# Shaping a minibinder, mutation by mutation

The target is a DUF7226 domain-containing protein from a Myxococcales bacterium.

Target sequence: MQTLDVPQANDLDTVRAVVHAAWRGAGNLDAIADFTGFSRRHTHYRAHAARILGLLRVEEDEVFLTPLGERLVGTDPHTDKERMVLGQAVEQSPVMQVLAPDLLGREPPSIDDLAERLFQECKLSTTTARRRANGLLAWRRRVLGHALKGWPEPAPAEPAKPKTKGEQLSLF

Starting binder sequence: QRPLTDAEFERAIAILERSVAEFRAEMRRNGLDPDESGLMQDDYQALQILRAAREAGEIPEDIKLLAREVLEADQ

All structures and binding outcomes here are computed, and none has been measured in an experiment.

## 1. Asp43→Gly + Asp62→Tyr

With Asp43→Gly + Asp62→Tyr, the binder is predicted to bind far worse, so the starting design remains the baseline. Its Asp43, in helix 3, forms a salt bridge with target Arg41 and a hydrogen bond with target Tyr45. Its Asp62, in helix 4, hydrogen-bonds to target Thr126. Without these carboxylates the binder cannot be placed reliably, though either mutation could be responsible.

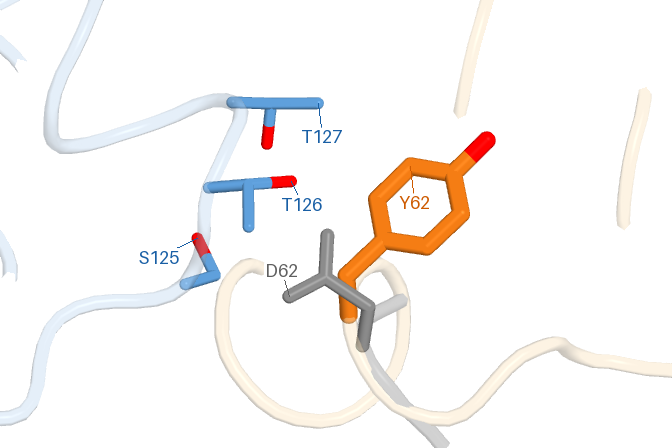
Asp62→Tyr, laid onto the earlier pose, with the old side chain in gray, the new in orange, and target Ser125, Thr126 and Thr127 in blue. Throughout, dashed lines are the polar contacts of just the one model drawn; the discussion ignores those that don't recur across predictions.

## 2. Met40→Leu

Met40→Leu, in binder helix 2, comes out ahead in the prediction and joins the baseline. Neither side chain touches the target consistently, and binder Asp43 stops resting against target Tyr45, so the contacts do not explain the gain. The less flexible leucine may steady the binder itself.

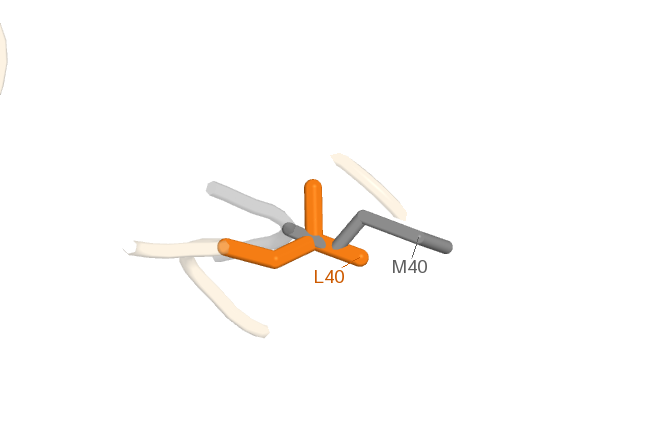
Met40→Leu, with no target residue near enough to draw.

## 3. Asp43→Glu

Asp43→Glu is expected to hurt badly and is dropped. In the baseline, this aspartate pairs with target Arg41, whereas the variant has no dependable placement. Glutamate keeps the charge but adds a methylene group, which suggests that side-chain length or geometry matters here.

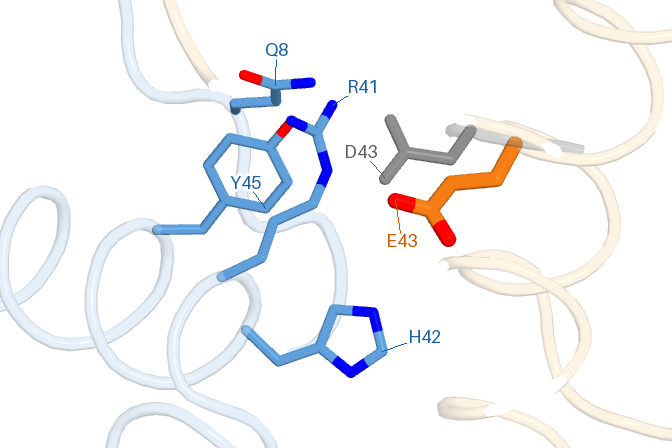
Asp43→Glu, laid onto the earlier pose beside target Gln8, Arg41, His42 and Tyr45.

## 4. Asn30→Tyr

Asn30→Tyr, in binder helix 1, brings a predicted gain and is kept. Asparagine only grazes target Leu169 and Phe172. With tyrosine the binder shifts, and the new residue lies against target Phe38 and hydrogen-bonds to the backbone of target Thr36. Binder Leu40 also gains a backbone hydrogen bond to target Asn10. A ring tipped with a hydroxyl plausibly suits a patch offering both aromatic surface and polar backbone.

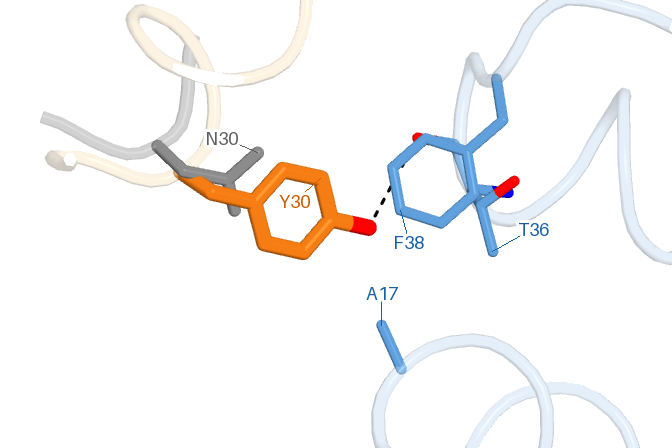
Asn30→Tyr near target Ala17, Thr36 and Phe38, with the old binder laid onto the new pose.

## 5. Tyr30→Asp + Glu69→Lys

Tyr30→Asp + Glu69→Lys comes out far behind in the prediction, and neither mutation is retained. Aspartate removes the ring that meets target Phe38. Lysine reverses the charge in binder helix 4, where Glu69 hydrogen-bonds to target Thr128. No convincing complex emerges, and the two effects cannot be separated.

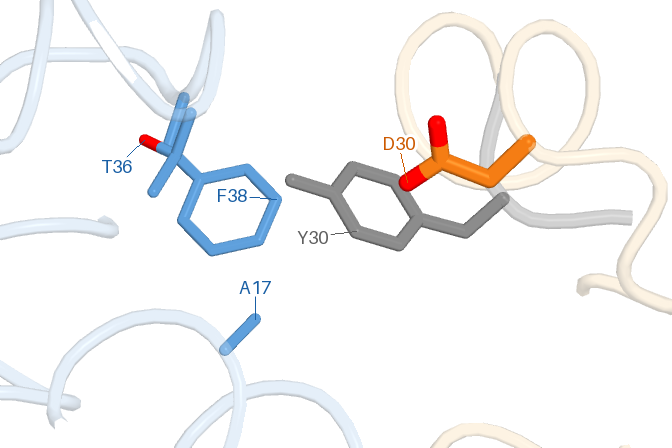
Tyr30→Asp, laid onto the earlier pose beside target Ala17, Thr36 and Phe38.

## 6. Asp62→Ile

The Asp62→Ile variant is expected to be a much weaker binder, so the baseline stands. Isoleucine sits against target Ser125, Thr126 and Thr127, but its side chain cannot reproduce the aspartate's hydrogen bond to Thr126. The binder moves, and its Leu65 leaves target Ser125. Hydrocarbon appears to be a poor partner for this hydroxyl-rich patch.

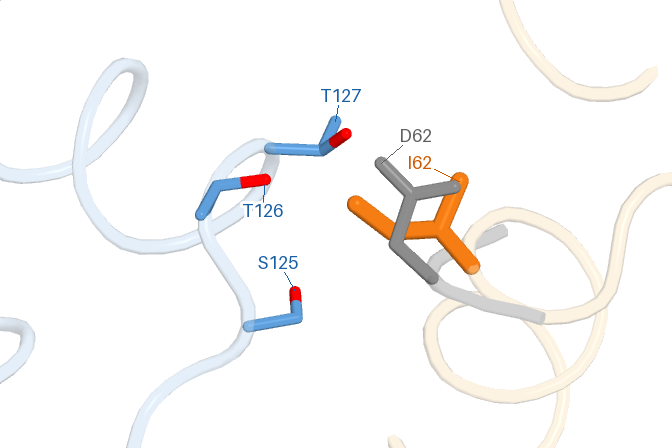
Asp62→Ile beside target Ser125, Thr126 and Thr127.

## 7. Tyr30→Phe

Tyr30→Phe gives a predicted loss and is set aside. The ring still meets target Phe38, but the hydrogen bond to the backbone of target Thr36 disappears. Since the two side chains differ only by a hydroxyl, that group probably supplies part of tyrosine's advantage.

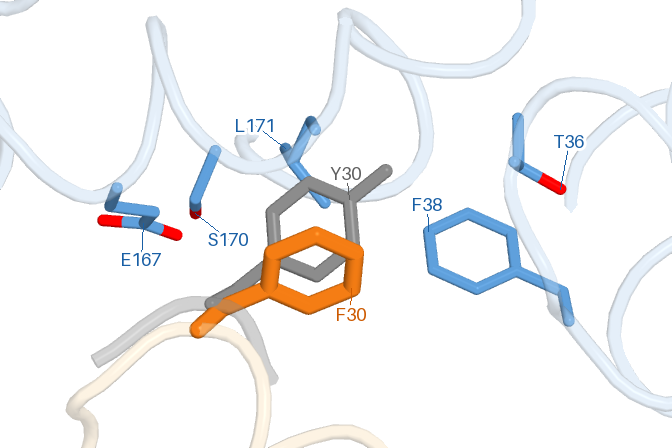
Tyr30→Phe near target Thr36, Phe38, Glu167, Ser170 and Leu171, with the old binder laid onto the new pose.

## 8. Leu16→Arg

A large predicted loss follows Leu16→Arg in binder helix 1, so leucine stays. It only brushes target Arg41, yet the variant cannot be positioned with confidence. Repulsion between the two arginines is one possible cause, and disturbed packing within the binder is another.

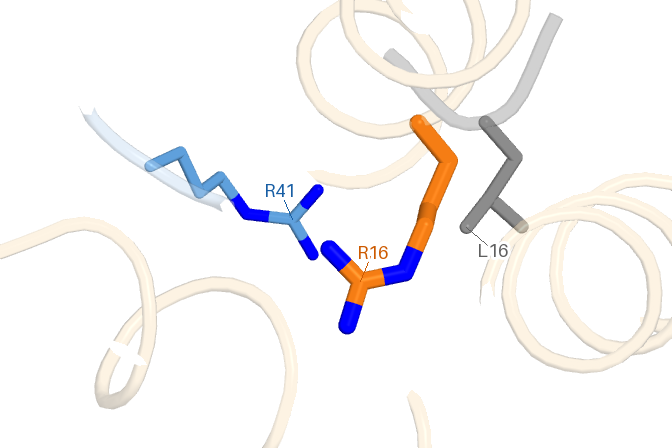
Leu16→Arg beside target Arg41.

## 9. Tyr30→Lys

With Tyr30→Lys the design is predicted to bind worse, and tyrosine is retained. Lysine merely skims target Thr14 and Phe38 and makes no bond to target Thr36. As the binder shifts, its Asp43 gains a hydrogen bond to target Tyr45, but its Ser19 and Glu26 each lose one to target His42. A flexible, charged chain seems unable to replace the ring's broad surface.

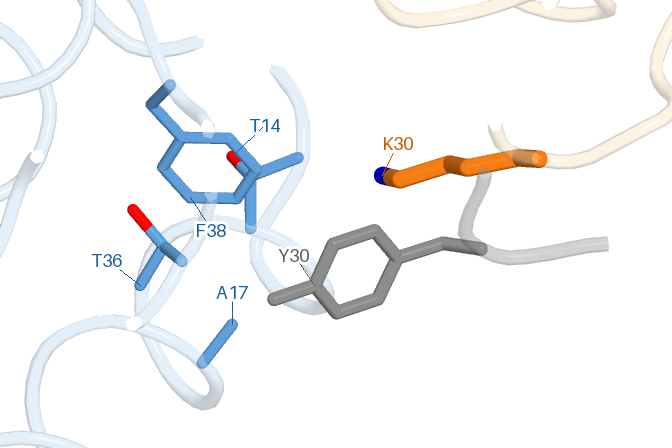
Tyr30→Lys beside target Thr14, Ala17, Thr36 and Phe38.

## 10. Leu32→Glu

Leu32→Glu, in the loop after binder helix 1, is expected to hurt greatly and is discarded. Leucine has no consistent target partner in this baseline, while glutamate reaches target Trp151. However, the binder repositions, and its Glu26 and Gln41 lose their hydrogen bonds to target His42. One new contact apparently does not offset the disruption elsewhere.

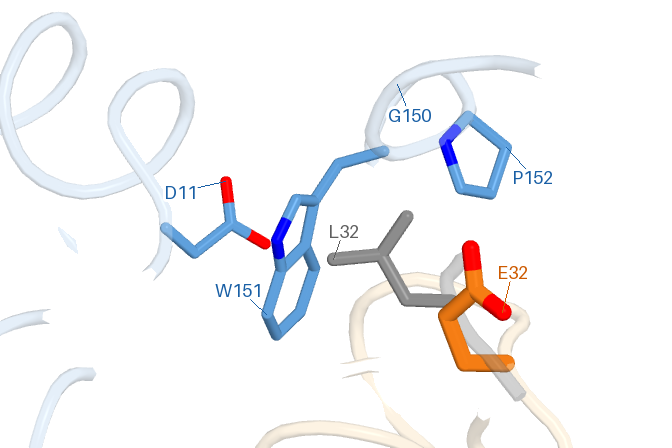
Leu32→Glu beside target Asp11, Gly150, Trp151 and Pro152.

## 11. Glu69→Gln

Glu69→Gln falls far behind in the prediction, leaving the baseline unchanged. Glutamate hydrogen-bonds to target Thr128, whereas glutamine, in a shifted complex, only grazes target Leu169, Ser170 and Leu171. Binder Ser19, Glu22 and Tyr30 also lose hydrogen bonds. Glutamine is nearly the same size, so the carboxylate, a stronger hydrogen-bond acceptor, is probably what matters.

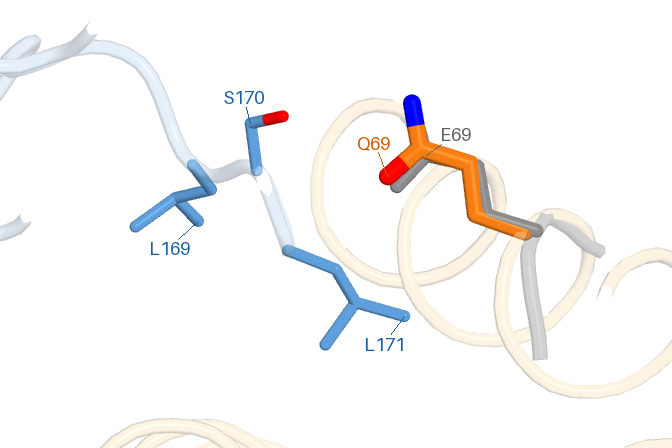
Glu69→Gln near target Leu169, Ser170 and Leu171, with the old binder laid onto the new pose.

## 12. Met27→Ala + Gln41→Leu

The Met27→Ala + Gln41→Leu variant is predicted to bind better and becomes the baseline. In binder helix 1, methionine's glancing contacts with target Asp11 and Thr14 give way to alanine nestling against target Trp151. The binder shifts, and its Phe23 and Glu26 also meet that tryptophan. At loop position 41, leucine rests on target His42 in place of glutamine's hydrogen bond.

Closer nonpolar packing may outweigh the lost polar contacts, including the salt bridge from binder Asp43 to target Arg41. Neither mutation is tested alone, so the credit belongs to the pair.

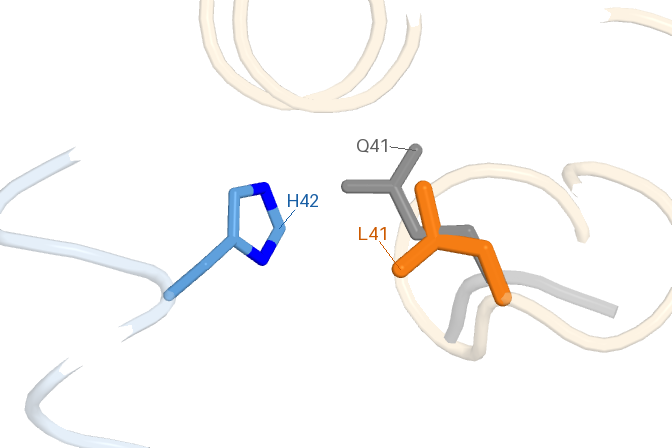
Gln41→Leu beside target His42.

## 13. Glu69→Ala

Glu69→Ala produces a large predicted loss and is not kept. In the current baseline, glutamate hydrogen-bonds to target Ser125 and Thr128, including the serine's backbone. Alanine holds no lasting contact, and the displaced binder's Phe23 and Glu26 leave target Trp151. As with glutamine, removing this carboxylate seems to unsettle distant parts of the interface.

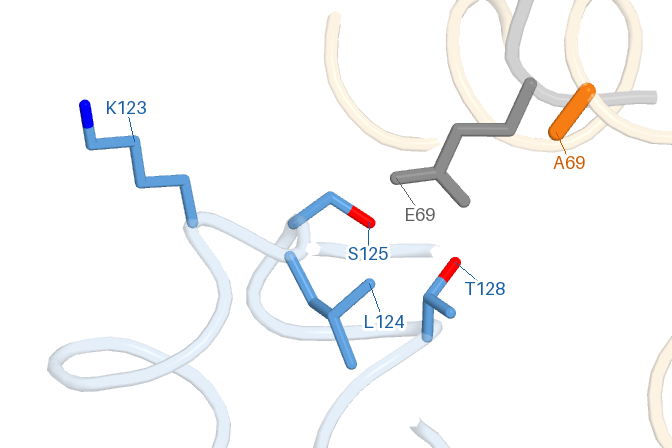
Glu69→Ala beside target Lys123, Leu124, Ser125 and Thr128.

## 14. Tyr30→Phe

On this baseline, Tyr30→Phe is expected to make a much weaker binder and is again dropped. Tyrosine now lies against target Phe38, Trp151, Pro152 and Pro154 while bonding to the Thr36 backbone. Phenylalanine keeps only Phe38 of these, turning toward target Asp13 and Ala17. The hydroxyl may orient the ring, and with more packing at stake, its removal could cost more than in step 7.

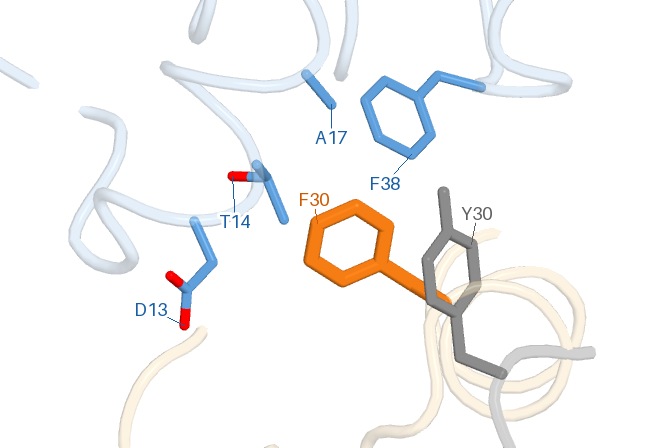
Tyr30→Phe near target Asp13, Thr14, Ala17 and Phe38, with the old binder laid onto the new pose.

## 15. Phe23→Leu + Ala46→Thr

Phe23→Leu + Ala46→Thr comes out far behind in the prediction, and the baseline holds. In binder helix 1, leucine keeps phenylalanine's contact with target His42 but misses Trp151. In helix 3, threonine turns a faint contact with target Arg131 into a hydrogen bond. The binder shifts, and its Glu26 loses its bonds to target Ser39. The missing ring is a plausible cause, but this pair cannot establish that.

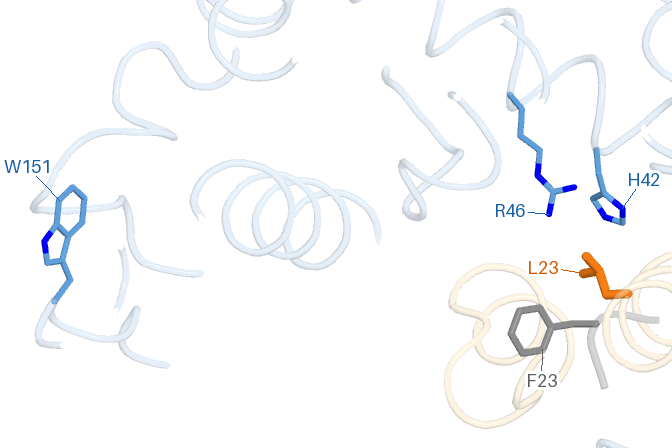
Phe23→Leu beside target His42, Arg46 and Trp151.

## 16. Glu26→Arg

Glu26→Arg, in binder helix 1, is expected to hurt severely and is rejected. Glutamate forms a salt bridge with target Arg46 and hydrogen bonds with target Ser39. Arginine instead bonds to the backbone of target Thr36 and lies along Gly37 and Phe38, while binder Phe23 and Ala27 pull away from target Trp151. The charge reversal likely replaces attraction to Arg46 with repulsion.

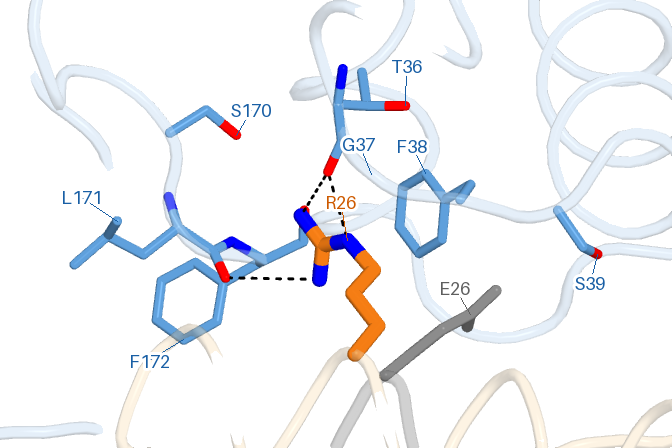
Glu26→Arg beside target Thr36, Gly37, Phe38, Ser39, Ser170, Leu171 and Phe172.

## The resulting design

The best design is the baseline from step 12, carrying Met27→Ala + Asn30→Tyr + Met40→Leu + Gln41→Leu. It is predicted to bind far better than the start, and its interface is modeled with confidence.

Final binder sequence: QRPLTDAEFERAIAILERSVAEFRAEARRYGLDPDESGLLLDDYQALQILRAAREAGEIPEDIKLLAREVLEADQ

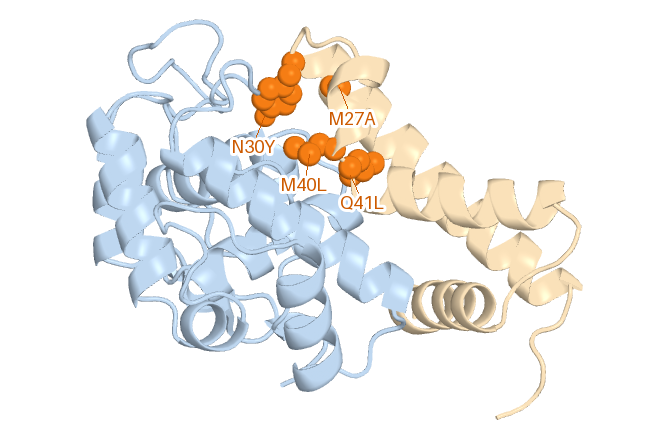
The final complex, with the target in pale blue, the binder in pale orange and the mutated side chains as orange spheres.

## What this target wants from a binder

The predictions favor close aromatic packing around target Phe38, His42 and Trp151. On the binder, that means Phe23 and a tyrosine at 30 that can also bond to the backbone of target Thr36. A small Ala27 together with a nonpolar Leu41 is favored, as is Leu40.

They also favor well-placed carboxylates. Binder Glu26 engages target Ser39 and Arg46, binder Asp43 meets target Tyr45, and binder Asp62 and Glu69 bond to the target's Ser125–Thr128 stretch. Binder Asp42 pairs with target Arg131 and Arg132, and binder Asp74 with target Arg41, though no step tests these two.

In the binder, the predictions argue against positive charge at 16, 26 or 30, glutamate at 32 or 43, neutral replacements at 62 or 69, and loss of the Tyr30 hydroxyl. A new contact is not expected to help if it pulls the binder away from these anchors.